The target was the transcriptional regulator MraZ from Cyclobacteriaceae, possibly a single domain of it.

Target sequence: MGVFTGDYICKLDAKGRLVLPARLKASLPESPSNELYLRKGLENCLVLRTHLEAKKEYSLLANLDATDERVRDFQRAYFRREVIVEMDSAGRILIPKNLLLYAKLEDSASVIGIGTRIEIWNTESLDAREEAALGNYAAMYSEFMGKNG

Starting minibinder sequence: GKLSQPELQRAFAEFDRIRQSIVSEYREQVEEILKANGGELTPEVKAELEALYQEAEKPYEALVAARQRVIKAQ

Backbone model:
């Protein structure tokens, strides 16, 4: 019900605007705000999610022990990675140039729904990660479904 | 040729269906081999799994290349 699923290909215009796939847009909660939260992903991709999901992430970070200097440095680095984007009436979001470069996006992107978040990828990068995971499947299956620990 | 966004999405969905078939078959074969060997990655099992991977890799890479050609033609 507010779950993002599917694997889509989306064109980017010359300004870096991307039309959010209709099924992902339909999964957004009803809200007076058309704001979405965009950040750098851990694997040179972008992560897009709702205000509610971003707040849950922030709550997890806020629960870390902030008397530890390294925790404070991590929190600062994390919170400064956010960009708030507005979805326009056509369902388009504008991806800032620095994020386009980070994710190596030019004229198209793969957009995938992964439960509580949407990921935006260079299609070749996403394919390469799946291929590597395919080759590593046996080791992961043995580790996670076998007796090693 | 150039495709509308819905046409491109339909072509992408067909590529995804074929991709899932390749990946599912490969994973099932891997799981059968591991179950038959108690989940252990012995050198013999690893060699068999590598051969399976290389057989799956061929159609997988061909599919990825075909999809990329469609994307670039846009």
């Amino acid at each position: 019900m507010g779950v993002f699923t599917g694997d889509y290909i989306c064109k980017l215009d010359a300004k870096g605007r991307l039309v959010l796939p209709a099924r992902l847009k339909a999964s957004l909660p009803e809200s007076p705000s058309n704001e979405l939260y965009l950040r750098k992903g851990l694997e040179n991709c972008l992560v897009l999610r709702t205000h509610l999901e971003a707040k849950k992430e922030y709550s997890l970070l806020a629960n870390l022990d902030a008397t530890d200097e390294r925790v404070r440095d991590f929190q600062r680095a994390y919170f400064r990675r956010e960009v708030i984007v507005e979805m326009d009436s056509a369902g388009r979001i504008l991806i800032p140039k620095n994020l386009l470069l980070y994710a190596k996006l030019e004229d198209s992107a793969s957009v995938i729904g992964i439960g509580t978040r949407i990921e935006i990828w260079n299609t070749e990068s996403l394919d390469a990660r799946e291929e590597a995971a395919l080759g590593n499947y046996a080791a992961m299956y043995s580790e996670f479904m076998g007796k090693n620990g | 040729g150039k495709l509308s966004q819905p046409e491109l999405q339909r072509a992408f969905a067909e590529f995804d269906r074929i991709r899932q078939s390749i990946v599912s078959e490969y994973r099932e074969q891997v799981e059968e081999i591991l179950k038959a060997n108690g989940g252990e990655l012995t050198p013999e099992v690893k060699a068999e799994l590598e051969a399976l991977y290389q057989e799956a890799e061929k159609p997988y890479e061909a599919l990825v290349a075909a999809r990329q050609r469609v994307i670039k033609a846009q």

Nothing here was measured in an experiment: all structures and effects on binding were predicted by computation.

The first mutant, Glu57Leu in helix 2 of the binder, was predicted to improve binding. The original glutamate sat close to the target's Glu131, putting two negative charges side by side. Leucine packed against that same residue and carried no charge, so the gain probably came from exchanging repulsion for a close fit. This mutant became the reference, the best design so far, on which further mutations were made and judged.

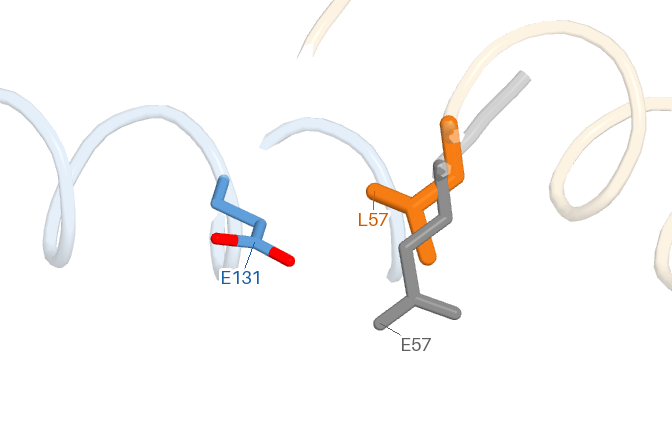
Glu57Leu is shown beside the target's Glu131, with the old side chain in gray, the new one in orange and the target residue in blue. The close-ups each come from a single predicted structure, whose polar contacts are dashed; the description keeps to bonds found in a majority of the models.

Gln74Asn, at the binder's C-terminus, left predicted binding about the same. Glutamine had only grazed the target's Lys11, whereas asparagine made a backbone hydrogen bond to it. Meanwhile, the binder's Ile71 lost its packing against the target's Thr123, which may have offset the new bond. The mutation was not kept.

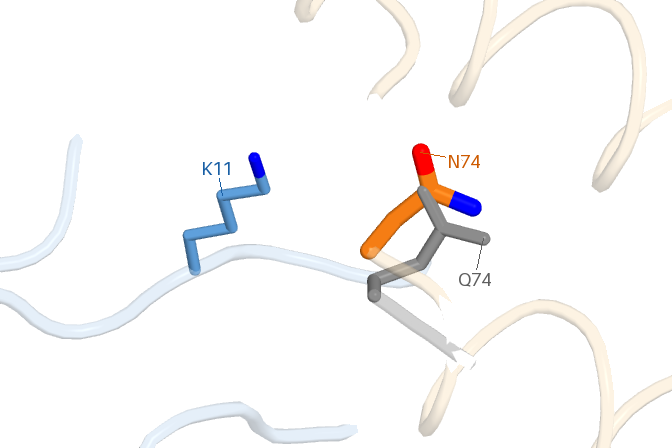
Gln74Asn is shown with the target's Lys11.

In helix 1, Arg27Met brought neither a predicted gain nor a loss. Methionine lay against the target's Tyr137 as arginine had, and the binder's Leu49 picked up a contact with the target's Ala138. A long neutral side chain apparently served as well as a positive one here. The reference retained Arg27.

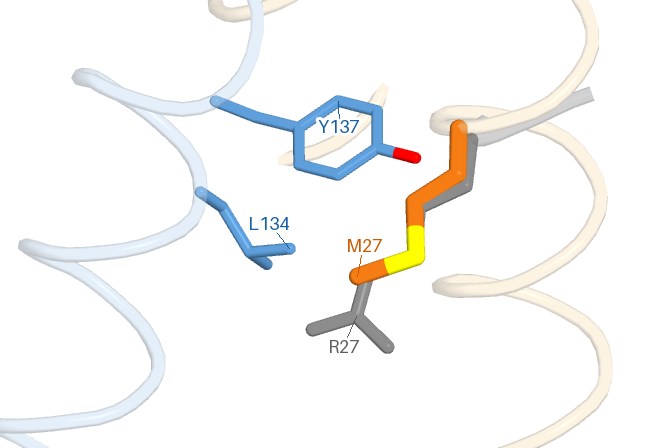
Arg27Met is shown with Leu134 and Tyr137 of the target.

Val23Glu, also in helix 1, was predicted to weaken binding. Both side chains touched the target's Leu134, but the surroundings suffered. The binder's Arg19 no longer packed against the target's Glu130, its Tyr60 lost a hydrogen bond to that glutamate, and its Tyr26 lost one to the backbone of Leu134. Added packing between the binder's Leu41 and the target's Ser142 did not compensate. A carboxylate probably fitted poorly beside a hydrophobic leucine on an acidic stretch of the target, and valine stayed.

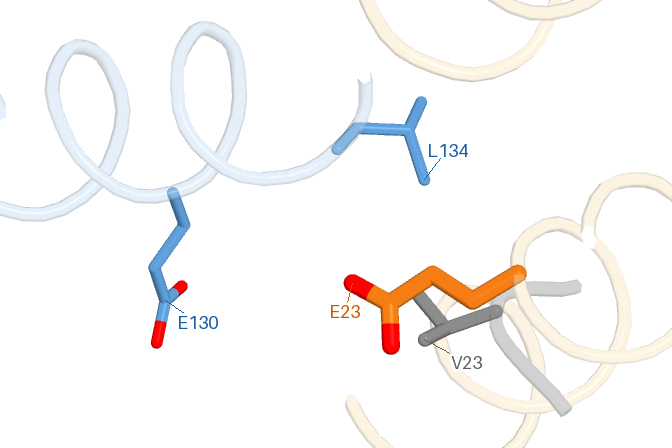
Val23Glu appears alongside the target's Glu130 and Leu134.

Predicted binding was essentially unchanged by Gln68Ser in helix 2. Glutamine had both packed against and hydrogen-bonded to the target's Glu124, which the shorter serine scarcely reached. Those contacts seemed to contribute little, as often happens when polar groups can bond to water instead. The reference did not change.

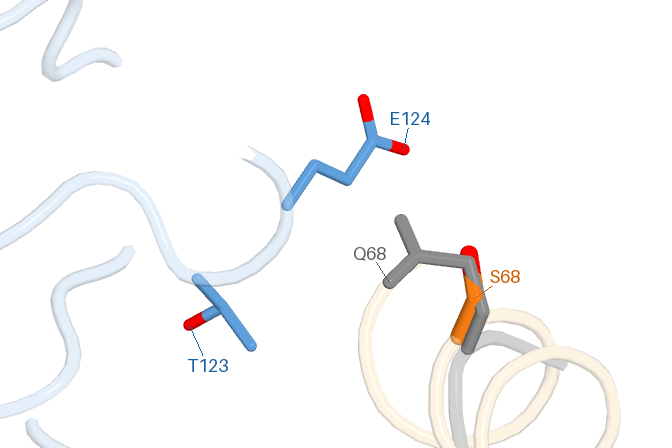
Gln68Ser is drawn with the target's Thr123 and Glu124.

Tyr26Phe in helix 1 was likewise neutral in the prediction. Removing the hydroxyl removed the hydrogen bond to the backbone of the target's Leu134, while the ring still rested against that residue. This suggested that the hydroxyl was dispensable, but with no advantage the mutation was set aside.

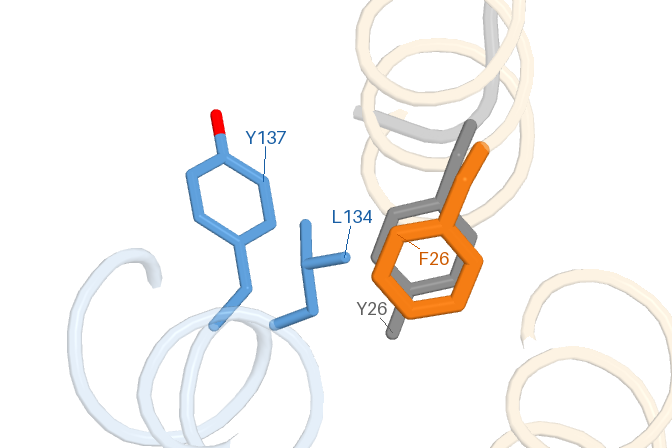
Tyr26Phe is shown with the target's Leu134 and Tyr137.

Arg27Glu produced a large predicted loss. Arginine had packed against the target's Tyr137, but the mutant could not be placed reliably on the target, so there were no new contacts to compare. Since methionine had been tolerated here, losing the positive charge was unlikely to be the whole cause. Adding a negative charge to this particular reference, which faced an acidic surface, may have mattered more. The mutation was discarded.

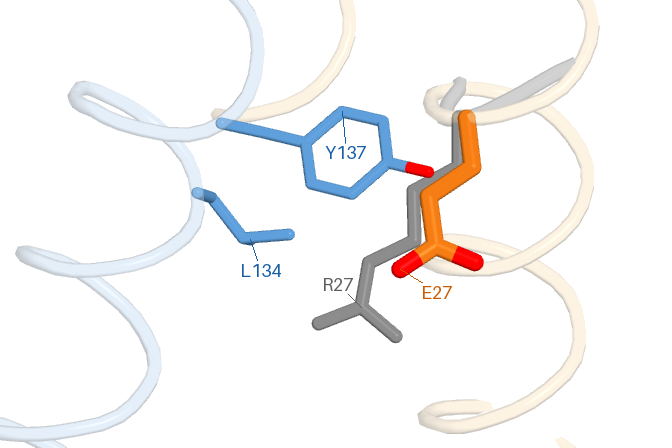
Arg27Glu is laid onto the reference's pose, with the target's Leu134 and Tyr137.

Gly38Gln, in the loop between the binder's helices, had no appreciable effect on predicted binding. Neither residue made a lasting contact with the target, so the added side chain apparently had nothing to engage. Glycine remained.

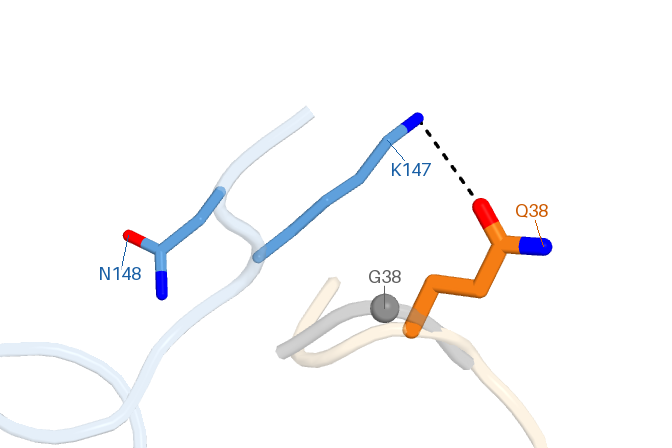
Gly38Gln is drawn with Lys147 and Asn148 of the target.

Arg67Met in helix 2 was predicted to impair binding severely. Arginine had formed a salt bridge with the target's Asp127, and with methionine the modelled complex had no dependable arrangement. Methionine offered length and flexibility but no charge, which pointed to the salt bridge as an important anchor. The same substitution had been harmless at binder position 27, where arginine only supplied packing. Arg67 was retained.

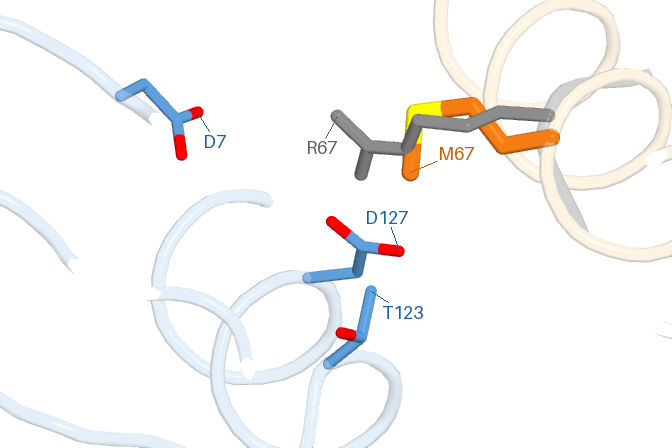
Arg67Met is superimposed on the reference's pose, with the target's Asp7, Thr123 and Asp127.

Glu61Arg, also in helix 2, was predicted to strengthen binding. The glutamate had pressed against the target's Glu131 despite their like charges, and arginine formed a salt bridge with it instead. Reversing the charge plausibly turned repulsion into attraction, one helical turn from where Leu57 had already replaced another of the binder's acids. This mutant, carrying both Glu57Leu and Glu61Arg, became the reference.

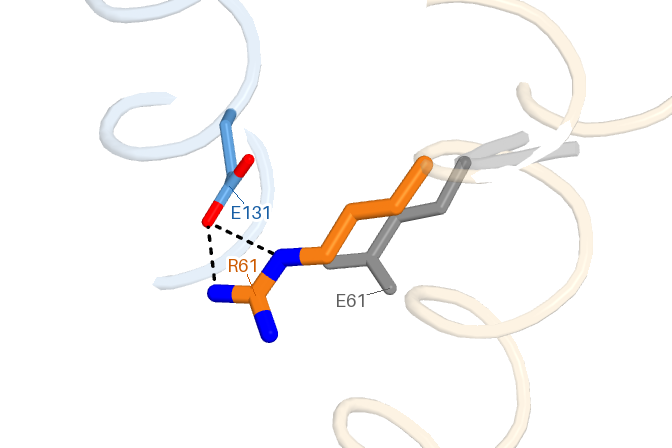
Glu61Arg appears beside the target's Glu131.

Near the binder's N-terminus, Leu3Ile made no real difference to predicted binding. Both residues hydrogen-bonded to the target's Lys11 through their own backbone, an interaction that need not depend on how the side chain branches. Leucine was kept.

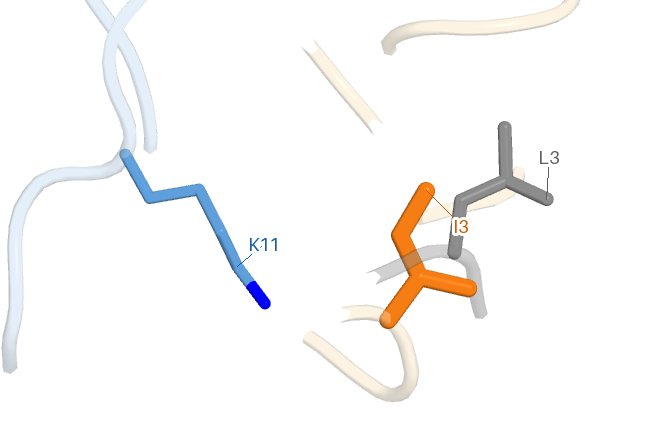
Leu3Ile is shown with the target's Lys11.

Arg27Glu was then made on the updated reference, and this time predicted binding held about level. Glutamate packed against the target's Tyr137 as arginine had, although the binder's Phe12 lost contact with the target's Asp7 and Tyr8. The only sequence difference from the earlier Arg27Glu mutant was Glu61Arg, which may have provided enough favorable charge to absorb an extra acid. The local contacts did not settle the reason, but the comparison showed how much a predicted effect can depend on its background. The mutation was not carried forward.

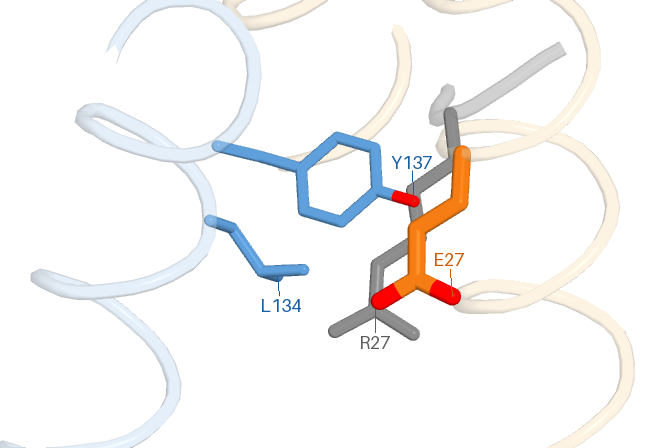
Arg27Glu is drawn with the target's Leu134 and Tyr137.

A large predicted loss followed from Arg67Thr. Threonine, short and uncharged, could not replace the salt bridge to the target's Asp127, and no trustworthy bound structure emerged. Both a hydrophobic and a polar substitute had now fared badly, supporting the inference that this position needed a positive charge with long reach. Arginine again stayed.

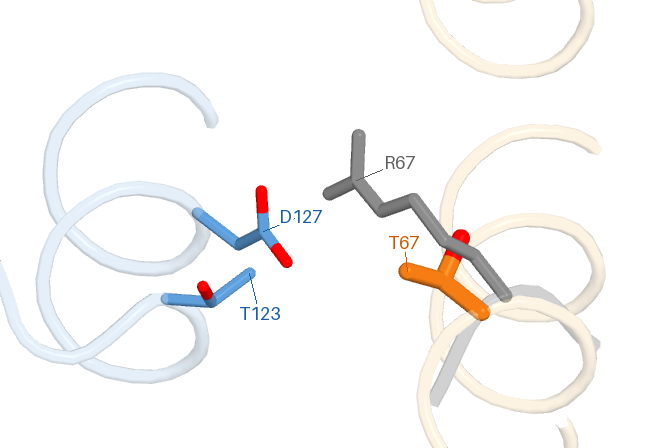
Arg67Thr is overlaid on the reference's pose, with the target's Thr123 and Asp127.

Val64Leu in helix 2 was predicted to leave binding much as it was. The larger leucine maintained valine's packing against the target's Asp127, while the binder's Gln68 lost its hydrogen bond to the target's Glu124. There seemed to be room for an extra carbon but no reward for it, so the reference kept valine.

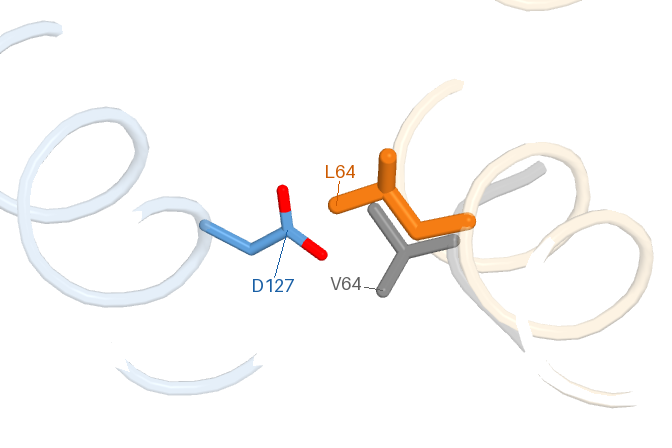
Val64Leu appears next to the target's Asp127.

The double mutant Gln9Ile and Phe12Val, in helix 1, gave a predicted gain. At binder position 9, isoleucine preserved the packing against the target's Tyr8 and Ile9 but gave up glutamine's hydrogen bond to the backbone of the latter. At position 12, phenylalanine had touched the target's Asp7, Tyr8 and Ile9, whereas valine reached only Ile9. Elsewhere, the binder's Gln5 gained packing against the target's Cys10 and a hydrogen bond to the target's backbone at Val19, and the binder's Gln68 lost its hydrogen bond to the target's Glu124.

The two compact hydrophobic side chains may have let the helix settle better against the target's strands. Neither mutation was tested alone, so the credit could not be divided. Both joined the reference.

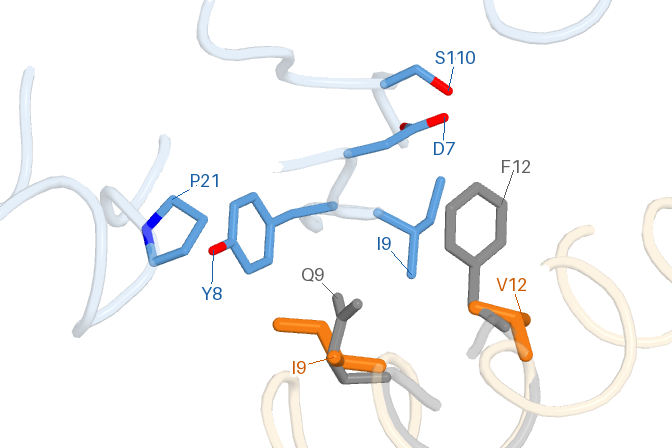
Gln9Ile and Phe12Val are shown with the target's Asp7, Tyr8, Ile9, Pro21 and Ser110.

Leu8Met in helix 1, combined with Arg61Trp in helix 2, was predicted to weaken binding greatly. Leucine had contacted the target's Ile9 and Lys11, and methionine kept only the first. Tryptophan lay against the target's Glu131 but could not reproduce arginine's salt bridge. The binder's Leu3 and Gln5 also lost their hydrogen bonds with the target's Lys11, and Gln5 came away from the target's Cys10, although the binder's Leu57 gained contact with the target's Leu134. Either the loosened N-terminal region or the missing salt bridge could have been responsible, or both together. Neither mutation was kept.

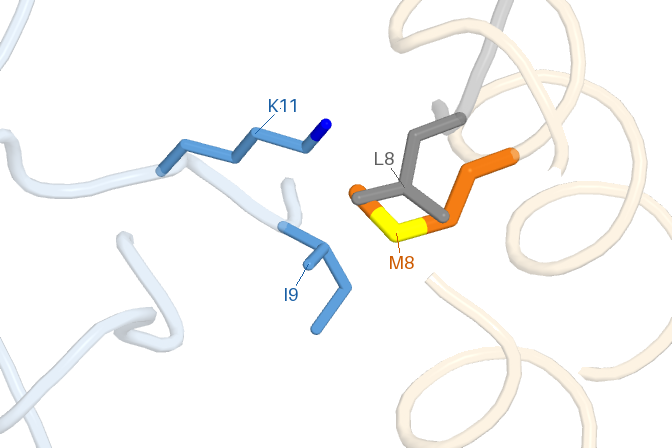
Leu8Met is drawn with the target's Ile9 and Lys11.

Gln5Asn, early in helix 1, was predicted to impair binding. Glutamine had packed against the target's Cys10 and hydrogen-bonded to the target's backbone at Lys11 and Val19. Asparagine merely rested against Lys11, and the binder's Ile9 lost contact with the target's Ile9. With one methylene fewer, the same amide group probably could not reach its backbone partners. Glutamine was retained.

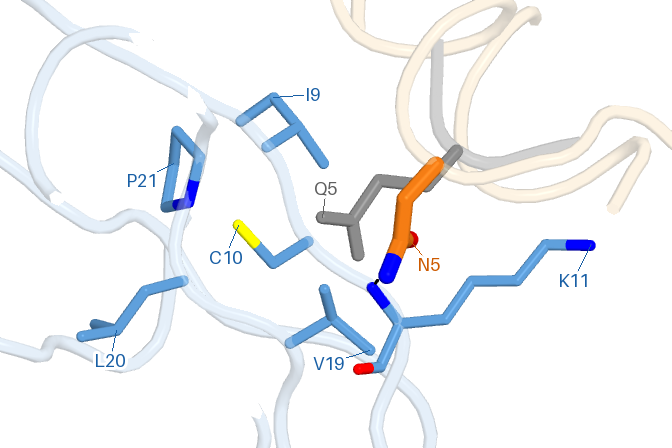
Gln5Asn is shown among the target's Ile9, Cys10, Lys11, Val19, Leu20 and Pro21.

The best design overall carried Gln9Ile, Phe12Val, Glu57Leu and Glu61Arg, which together amounted to a large predicted gain over the start.

Final sequence: GKLSQPELIRAVAEFDRIRQSIVSEYREQVEEILKANGGELTPEVKAELEALYQEALKPYRALVAARQRVIKAQ

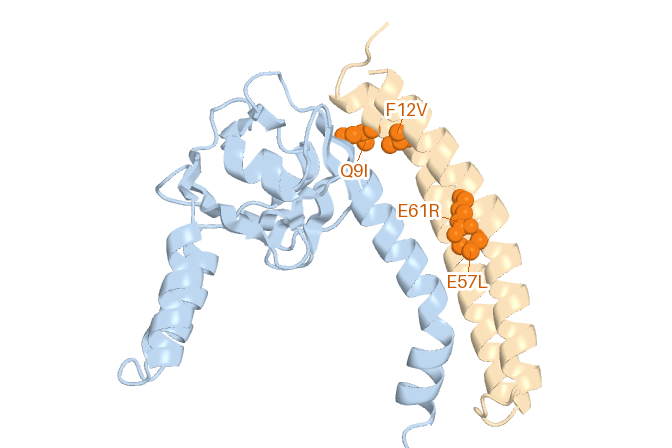
The whole final complex is shown with the target in pale blue, the binder in pale orange and the side chains that differ from the start as orange spheres.

Taken together, the predictions favored a binder that complemented the target's acidic helical face. The clearest need was for arginine at binder position 67, paired with the target's Asp127. Opposite the target's Glu131, leucine at position 57 and arginine at position 61 were each preferred to glutamate. In the final model, the binder's Arg19 also formed salt bridges with the target's Asp7 and Glu130, and its Lys72 with the target's Glu124, though neither position was varied.

Along the target's strands, the predictions favored glutamine at binder position 5, long enough to reach the backbone, and the pairing of isoleucine at 9 with valine at 12, with the binder's Leu8 packed alongside. Around the target's Leu134 and Tyr137, they were consistent with a need for packing: a small hydrophobic residue at binder position 23, an aromatic ring with or without its hydroxyl at 26, and a long side chain such as arginine or methionine at 27. The substitutions tried at binder positions 3, 38, 64, 68 and 74 mattered little.

The binder changes that the predictions disfavored were removing the charge at position 67, shortening the amide at 5, placing an acid at 23, 57 or 61, and combining methionine at 8 with tryptophan at 61. An acid at 27 was a risk, tolerated only once Arg61 was in place.